The target is a DUF971 domain-containing protein from Myxococcia.

Target sequence: MRKDEGQLPSKIEQRDARTLSIIWADGIESLIDVRALRLACGCANCVDEWSGDALLAPHSVPSDIAPVGIQSVGRYAIQIDWSDGHSTGIYPFERLRKLADDGLLEAQATKTDGLTNGAS

Starting binder sequence: SYVMDEIRRIFERIFRAIDDDDLEEVFRDFEELMRLLEENDNFSEKQLDRIEYKFMKAMLKMMKKLKKKGLSLKELDEMGDYFHKWLMKQRN

Predicted structure:
Amino acid sequence: MRKDEGQLPSKIEQRDARTLSIIWADGIESLIDVRALRLACGCANCVDEWSGDALLAPHSVPSDIAPVGIQSVGRYAIQIDWSDGHSTGIYPFERLRKLADDGLLEAQATKTDGLTNGAS
Amino acid sequence: SYVMDEIRRIFERIFRAIDDDDLEEVFRDFEELMRLLEENDNFSEKQLDRIEYKFMKAMLKMMKKLKKKGLSLKELDEMGDYFHKWLMKQRN
Repeated sequence: MRKDEGQLPSKIEQRDARTLSIIWADGIESLIDVRALRLACGCANCVDEWSGDALLAPHSVPSDIAPVGIQSVGRYAIQIDWSDGHSTGIYPFERLRKLADDGLLEAQATKTDGLTNGAS
Repeated sequence: SYVMDEIRRIFERIFRAIDDDDLEEVFRDFEELMRLLEENDNFSEKQLDRIEYKFMKAMLKMMKKLKKKGLSLKELDEMGDYFHKWLMKQRN
């Protein structure tokens, strides 16, 4: 079994209004703040296609943002429909795992740098 | 960069081929994409993120088209596995 197969989700569940839970196949659980996740969107509307710079202004994302639909993209990603009407967010699982492990998807941190969560 | 422009143009062909239901062209364009990606090893994290997003968008579009036609997803899963393996090498 390859290492990255242990980092595929076994369960994805909205735990409460602000928290998405992912249990990975290796047994680790990530608790993800949904607003942080929305701010980490890497689609062409949220990140400049050429520069990779963030286009999404943090203040434009409501404090009560919520996922309203989640669906698989092959074996390696999910697509999320958001309550603000944003539907182009595709989130690869290894990116989700890395962001979560790095502490970049946590609630109520003083997240003043949310503009670069999905940029490289 | 010339490489990123060529990648963008290949993706544009892939999206058009998906819209036209030309699966043979989609797979040929994917092979061309992977050859180009494998010949390069200096992508930034931002460039890798953009390539990954476009690939996943194409995957989603293909999945919806194939589901409508009742076709097998083996070749699509193989594409996804191949791309994922390449991407993990770039990030490790």

None of these binders was made or assayed, so every structure and every effect on binding is a prediction.

## Design 1: position 80

The first swap was Gly80 to Ser, in the binder's fourth helix, where the glycine only grazed the target's Tyr76. The design scored below the starting binder, which remained the reference. Ser80 packed against Tyr76, but the binder's Met88 lost contact with the target's Glu94. Even a small side chain here may have nudged the helix out of place.

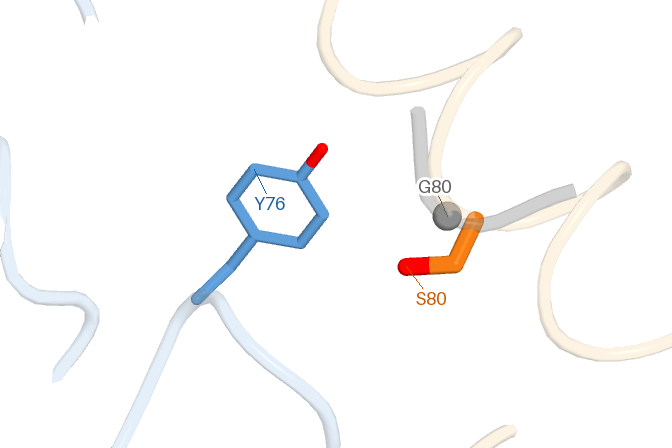
Gly80 to Ser beside the target's Tyr76, with the old residue in gray, the new one in orange and the target in blue. Each close-up shows one of several predicted models, with close polar atoms joined by dashes; a bond that most other predictions lack is treated as absent in the text.

## Design 2: positions 49 and 84

Asp49 to Ser, in the third helix, was paired with His84 to Ile, in the fourth. Asp49 had no consistent partner, while His84 rested on the target's Tyr76. The calculation strongly disfavored the pair. No reliable binding pose emerged, so there were no new contacts to inspect, and this design alone could not show which swap was responsible.

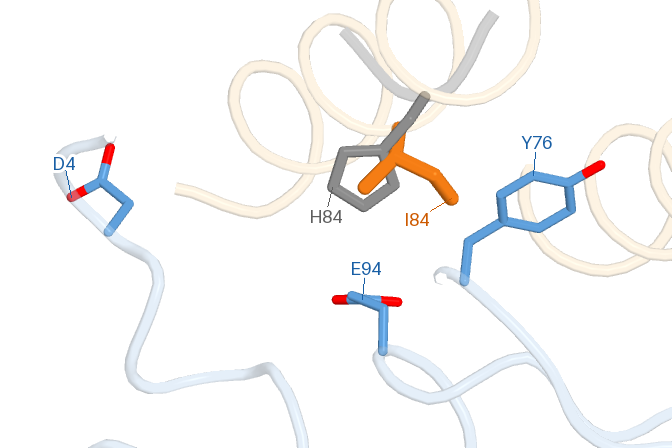
His84 to Ile, with the target's Asp4, Tyr76 and Glu94.

## Design 3: position 57

Lys57 to Leu replaced a third-helix residue that just brushed the target's Ile90. The design scored about level with the reference and was not kept. Leucine did pack on Ile90, a natural pairing of nonpolar side chains, but the added contact brought no clear predicted benefit.

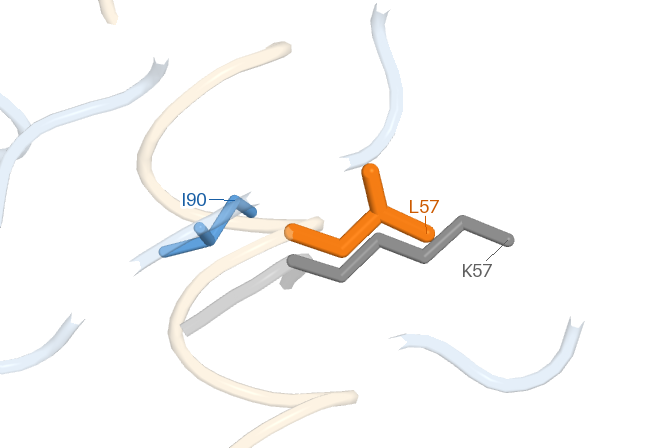
Lys57 to Leu next to the target's Ile90.

## Design 4: position 52

In the third helix, Glu52 lay against the target's Pro92, and the swap was Glu52 to Tyr. This design fell far below the reference. The binder could no longer be placed on the target with confidence. Aromatic rings often stack well on proline, but a broad, rigid ring may not have fit at this spot.

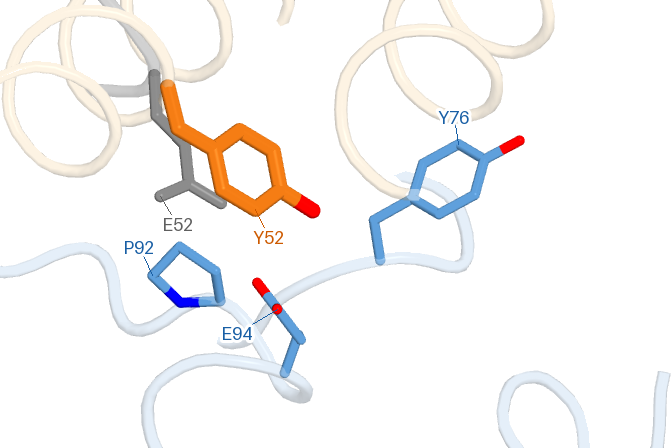
Glu52 to Tyr, with the target's Tyr76, Pro92 and Glu94.

## Design 5: positions 56 and 85

Met56 to Phe came with Lys85 to Pro. Met56, in the third helix, sat on a nonpolar patch formed by the target's Val73, Ala77 and Ile90; Lys85, in the fourth, made no lasting target contact. The calculation favored this design, and it became the reference.

Phe56 kept Ala77 and Ile90, gave up Val73, and reached Tyr76 and Pro92. Pro85 stayed clear of the target. Elsewhere, the binder's Asp77 formed a salt bridge with the target's Arg75, and its Met88 met the target's Asp4. A flat ring plausibly covered the patch better than methionine did. However, proline tends to bend or break helices and could have repositioned the fourth one, so neither swap could take sole credit.

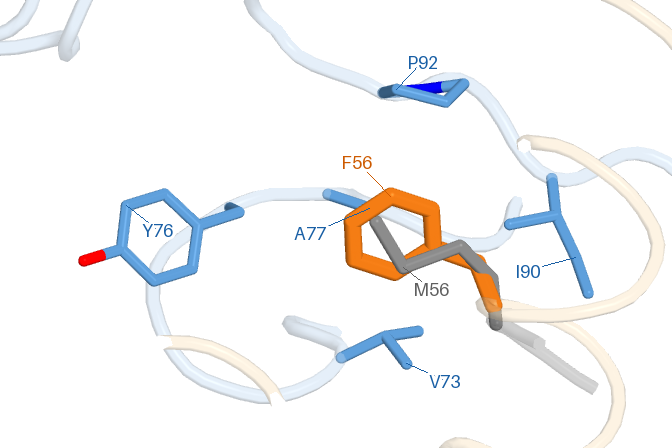
Met56 to Phe among the target's Val73, Tyr76, Ala77, Ile90 and Pro92.

## Design 6: position 52

The next swap was Glu52 to Arg. Besides touching the target's Pro92, the glutamate sat close to the like charge of the target's Glu94. The design scored above the reference and took its place.

Arg52 had no steady partner in this model, and the binder's Met88 left the target's Asp4, so new contacts did not explain the gain. Relief of charge repulsion probably helped. Tyrosine had also removed the negative charge, however, which suggested that arginine's flexibility or positive charge mattered too.

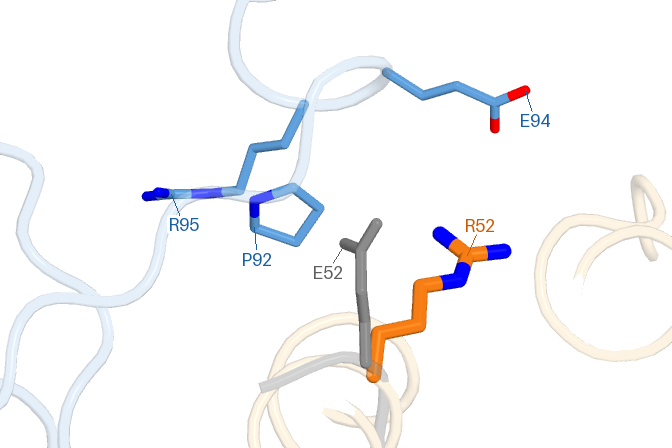
Glu52 to Arg near the target's Pro92, Glu94 and Arg95.

## Design 7: positions 53 and 64

Tyr53 to Gln and Lys64 to Arg both altered the third helix. Tyr53 packed on the target's Gly42, Cys43 and Ile90 and hydrogen-bonded to the backbone of Thr88, whereas Lys64 hardly reached the target's Gln71. Together the swaps scored far below the reference.

The binder shifted on the target. Gln53 still touched Gly42 and bonded to the Ile90 backbone, while Arg64 and the binder's Lys46 found hydrogen bonds to the target's Gln79 and Ser51 backbone, respectively. These polar contacts may have been a poor exchange for a ring that both filled space and anchored its hydroxyl, though the swaps were not separated.

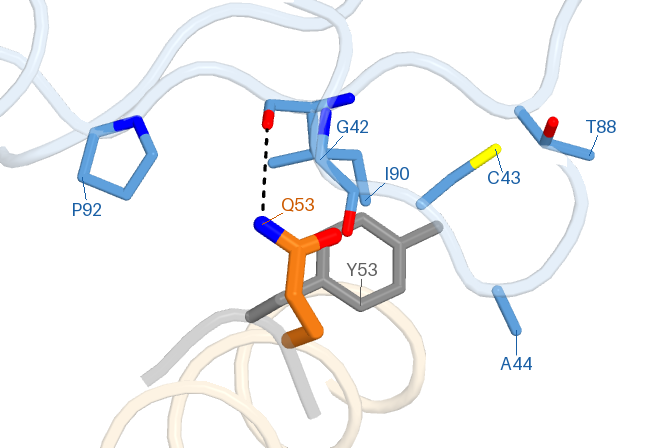
Tyr53 to Gln, with the target's Gly42, Cys43, Ala44, Thr88, Ile90 and Pro92.

## Design 8: position 56

Phe56 to Ile changed the residue covering the target's Tyr76, Ala77, Ile90 and Pro92. The swap was heavily disfavored by the calculation, and the model gave no dependable pose. Being nonpolar was evidently not enough. Isoleucine is short and branches next to the backbone, so it probably lacked the reach of phenylalanine or methionine.

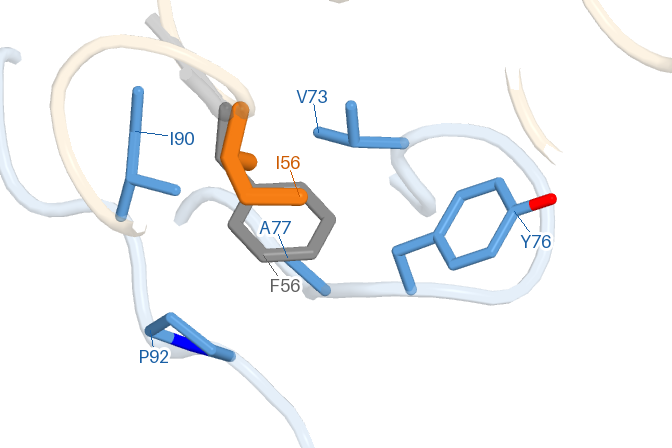
Phe56 to Ile, with the target's Val73, Tyr76, Ala77, Ile90 and Pro92.

## Design 9: position 81

Asp81, in the fourth helix, formed a salt bridge with the target's Arg75 and both touched and hydrogen-bonded to Tyr76. With the swap Asp81 to Phe, the design scored far below the reference.

Phe81 lay against the target's Asp4 instead, and the whole binder moved. Its Phe11 met the target's Trp50 and its Asp49 paired with the target's Arg95. Meanwhile, its Tyr53 lost the target's Thr88 and Ile90, and its Leu60 lost Gln79. The aspartate's polar bonds, which phenylalanine cannot make, likely helped hold the binder in register.

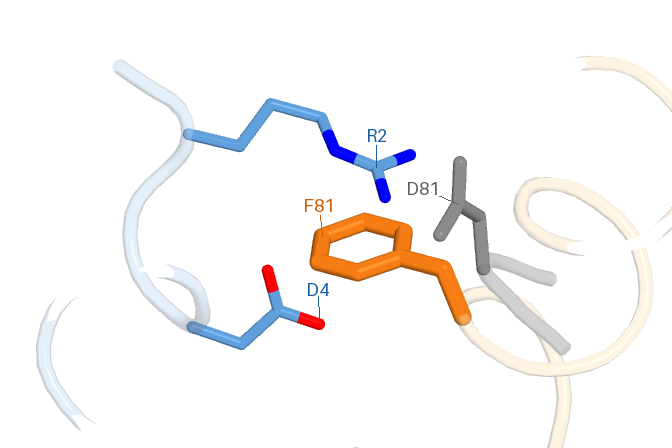
Asp81 to Phe near the target's Arg2 and Asp4, with the reference binder overlaid on this design's pose.

## Design 10: positions 56 and 84

Phe56 to Trp and His84 to Phe enlarged two rings that touched the target's Tyr76, with Phe56 also covering Ala77, Ile90 and Pro92. The calculation ranked the result far below the reference.

Trp56 held Tyr76 and Pro92 but lost Ala77 and Ile90, while Phe84 touched the target's Asp4, Leu8 and Tyr76. The binder's Arg52 and Arg91 gained polar links to the target's Glu94, and its Met88 returned to Asp4. Tryptophan may have been too large to settle into the patch, although the swap at 84 could also have been costly.

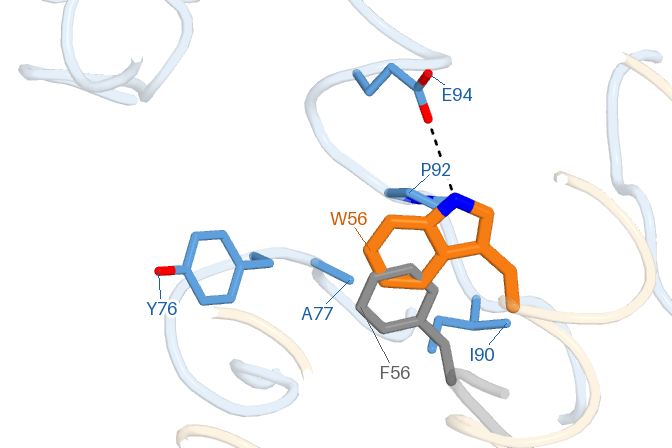
Phe56 to Trp, with the target's Tyr76, Ala77, Ile90, Pro92 and Glu94.

## Design 11: positions 50 and 56

Arg50 to Tyr accompanied Phe56 to Tyr. From the third helix, Arg50 hydrogen-bonded to the backbone of the target's Gly42 and Glu49 and packed on Val47 and Glu49; Phe56 occupied its nonpolar patch. This combination was strongly disfavored.

Tyr56 kept the same neighbors as phenylalanine, but Tyr50 retained only packing on Glu49. The binder's Tyr53 slipped off the target's Ile90, and its Lys46 bonded to the target's Ser51 backbone. Losing arginine's grip on the loop was a plausible cause, though a hydroxyl in the nonpolar patch may have added to the penalty.

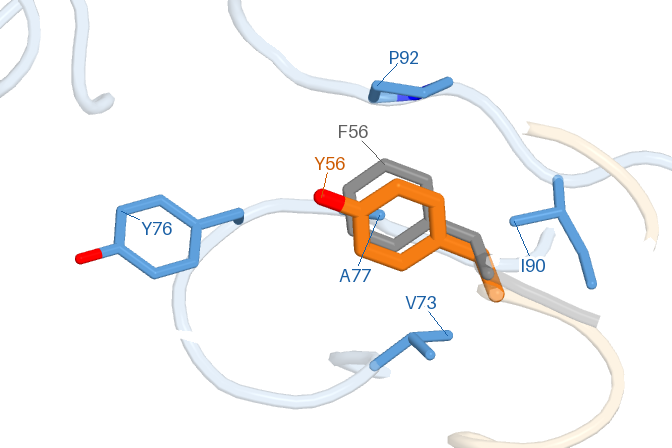
Phe56 to Tyr among the target's Val73, Tyr76, Ala77, Ile90 and Pro92.

## Design 12: position 46

Lys46 to Glu reversed the charge of a third-helix residue that leaned on the target's Gly52. The design landed far below the reference, and Glu46 made no stable contact. This target loop carries Asp48, Glu49 and Asp53, the last of which had paired with Lys46 in the starting complex, so a glutamate was probably repelled.

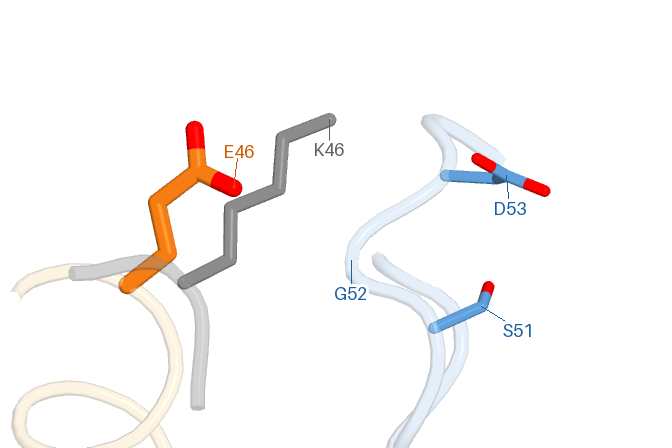
Lys46 to Glu beside the target's Ser51, Gly52 and Asp53.

## Design 13: positions 53 and 81

Tyr53 to Glu was combined with Asp81 to Phe. The tyrosine contacted the target's Gly42, Cys43, Thr88 and Ile90, and the aspartate held the target's Arg75 and Tyr76. The pair scored far below the reference, with no convincing pose. Phe81 had already been strongly disfavored alone, so the cost of putting a charge at 53 could not be judged separately.

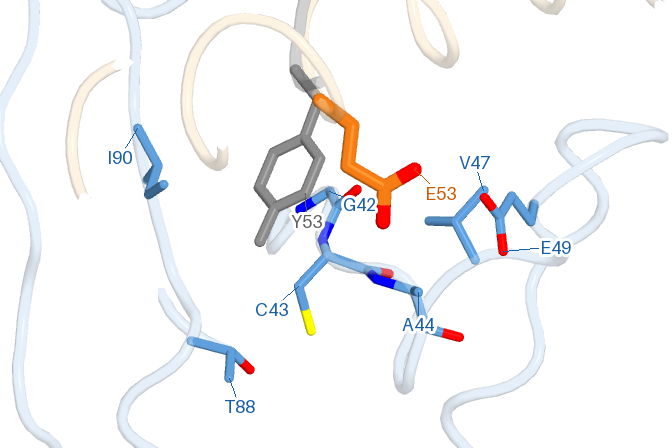
Tyr53 to Glu, overlaid on the reference pose, with the target's Gly42, Cys43, Ala44, Val47, Glu49, Thr88 and Ile90.

## Design 14: positions 56 and 77

The swaps were Phe56 to Leu, on the nonpolar patch, and Asp77 to Tyr, in the fourth helix, where the aspartate packed and formed a salt bridge with the target's Arg75. The calculation disfavored them by a wide margin.

Leu56 touched the same residues as Phe56. Tyr77 left Arg75 for the target's Gly74 and a backbone hydrogen bond with Tyr76. The binder's Met59 and Asp81 added contacts to Tyr76, while its Met63 lost the target's Ser72. The missing salt bridge, leucine's smaller surface, or both could have been responsible.

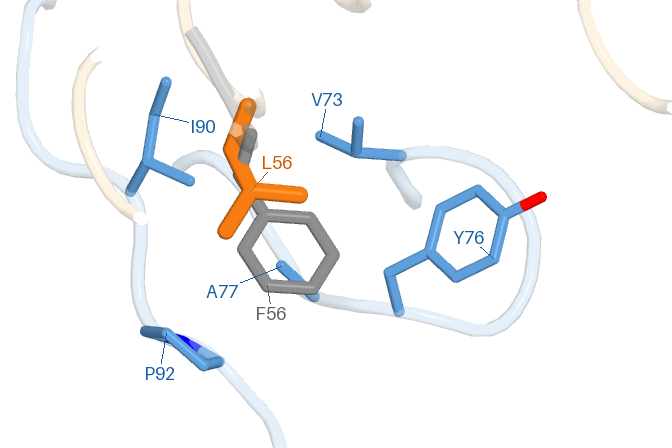
Phe56 to Leu, with the target's Val73, Tyr76, Ala77, Ile90 and Pro92.

## Design 15: positions 8 and 50

Arg8 to Ser shortened a first-helix residue lying on the target's Trp50, and Arg50 to Gln replaced the one holding the target's Gly42, Val47 and Glu49. The design scored far below the reference. Ser8 no longer reached the target, and Gln50 kept just the hydrogen bond to the Glu49 backbone. Both swaps removed length and positive charge beside an acidic loop, so either might have weakened predicted binding.

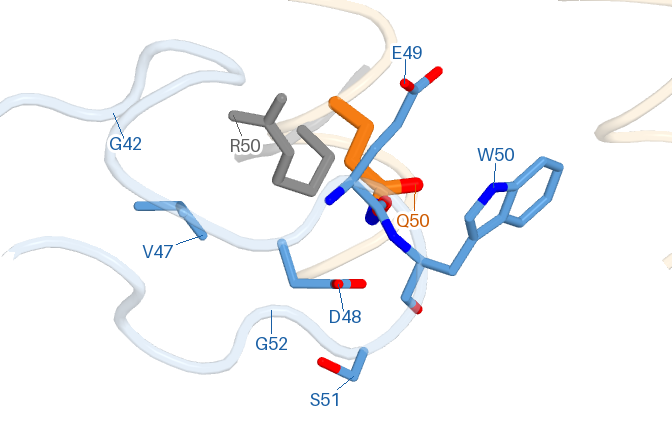
Arg50 to Gln, with the target's Gly42 and the stretch from Val47 to Gly52.

## Design 16: positions 8 and 63

Arg8 to Lys came with Met63 to Gln. Arg8 rested on the target's Trp50, and Met63, in the third helix, on the target's Ser72 and Val73. This design scored above the reference and replaced it.

Lys8 stayed on Trp50, and Gln63 hydrogen-bonded to the backbone of the target's Ser72 and Gly74. The binder's Asp49 gained a salt bridge with the target's Lys98, and its Lys54 reached Trp50, although its Asp77 stopped packing on the target's Arg75. An amide can donate and accept hydrogen bonds, which may suit this stretch of backbone better than methionine, but neither swap was tested alone.

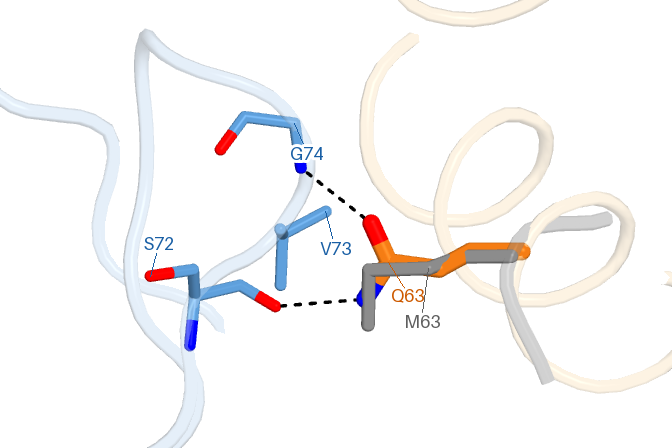
Met63 to Gln beside the target's Ser72, Val73 and Gly74.

## Design 17: positions 4 and 50

Met4 to Glu changed a first-helix residue on the target's Trp50. Arg50 to Glu changed one that bonded to the target's Gly42 and Glu49 backbone and packed on Val47, Glu49, Trp50 and Gly52. The calculation placed this design far below the reference.

Glu4 still touched Trp50, but Glu50 kept only packing on Glu49. The binder's Phe56 reached the target's Val73, yet its Lys8 left Trp50, and its Glu45 and Lys46 lost salt bridges to the target's Lys98 and Asp53, respectively. The added negative charges probably clashed with the acidic loop.

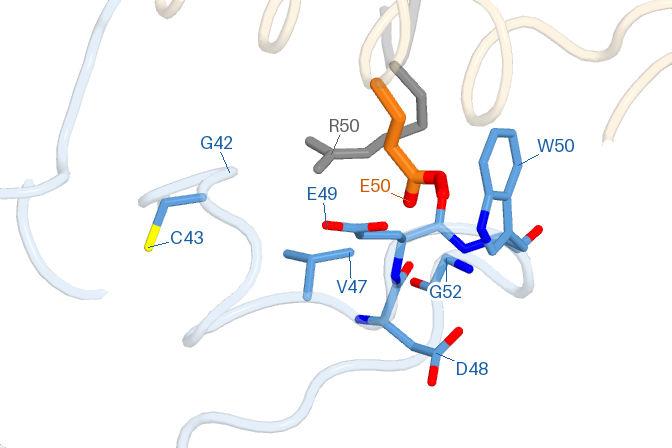
Arg50 to Glu, with the target's Gly42, Cys43, Val47, Asp48, Glu49, Trp50 and Gly52.

## Design 18: position 84

His84 to Ile, this time alone, replaced the ring resting on the target's Tyr76. It was strongly disfavored by the calculation. Ile84 still touched Tyr76, but the binder's Glu45 and Asp49 lost their salt bridges to the target's Lys98, while its Arg52 moved away from that like charge. The local contacts did not explain the drop; histidine's flat shape may seat the helix better. This swap might also have accounted for the outcome of design 2.

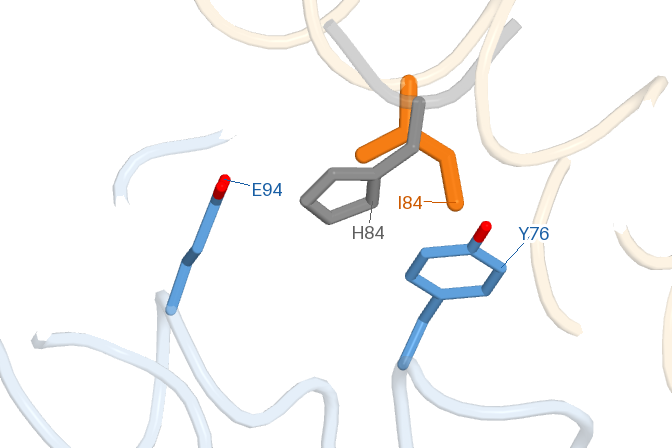
His84 to Ile, with the target's Tyr76 and Glu94.

## The resulting binder

Design 16 was the best overall, scoring far above the start with a confidently predicted interface. It carried Arg8 to Lys, Glu52 to Arg, Met56 to Phe, Met63 to Gln and Lys85 to Pro.

Final sequence: SYVMDEIKRIFERIFRAIDDDDLEEVFRDFEELMRLLEENDNFSEKQLDRIRYKFFKAMLKMQKKLKKKGLSLKELDEMGDYFHPWLMKQRN

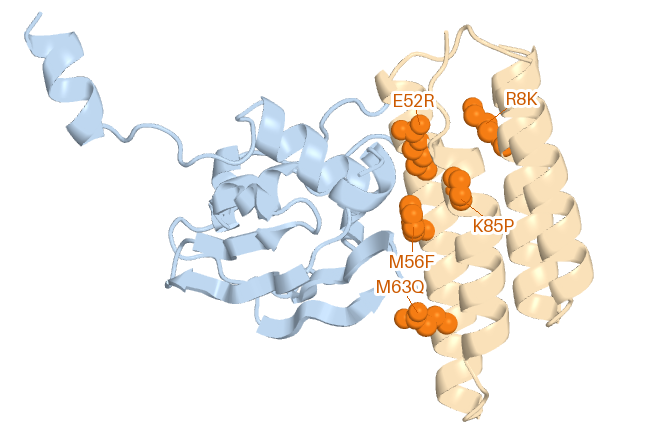
The final complex, with the target in pale blue, the binder in pale orange and the side chains that differ from the start as orange spheres.

## What the predictions favor

The predictions favored a third helix with Phe56 on the target's Tyr76, Ala77 and Pro92, Tyr53 on Cys43 and Ile90, and Leu60 on Val73, Gln79 and Ile90. Isoleucine at 56 was disfavored alone, and leucine, tyrosine and tryptophan alongside other swaps.

At the target's acidic loop, the calculation preferred long, positive side chains. The binder's Lys46 paired with Asp53, Lys54 paired with Glu49, and Arg50 gripped the backbone, while the binder's Met4, Ile7, Lys8 and Phe11 packed around the target's Trp50. Every design that replaced Arg50 scored far lower, though each carried a second swap.

Elsewhere, the favored binder matched polar partners: its Arg52 paired with the target's Glu94, its Glu45 and Asp49 with Lys98, and its Gln63 with the Ser72 and Gly74 backbone. In the fourth helix, the predictions favored keeping Gly80, Asp81 and His84 around the target's Arg75 and Tyr76. They argued against acids facing the acidic loop, tyrosine at 52, and trading Asp81 or His84 for nonpolar side chains.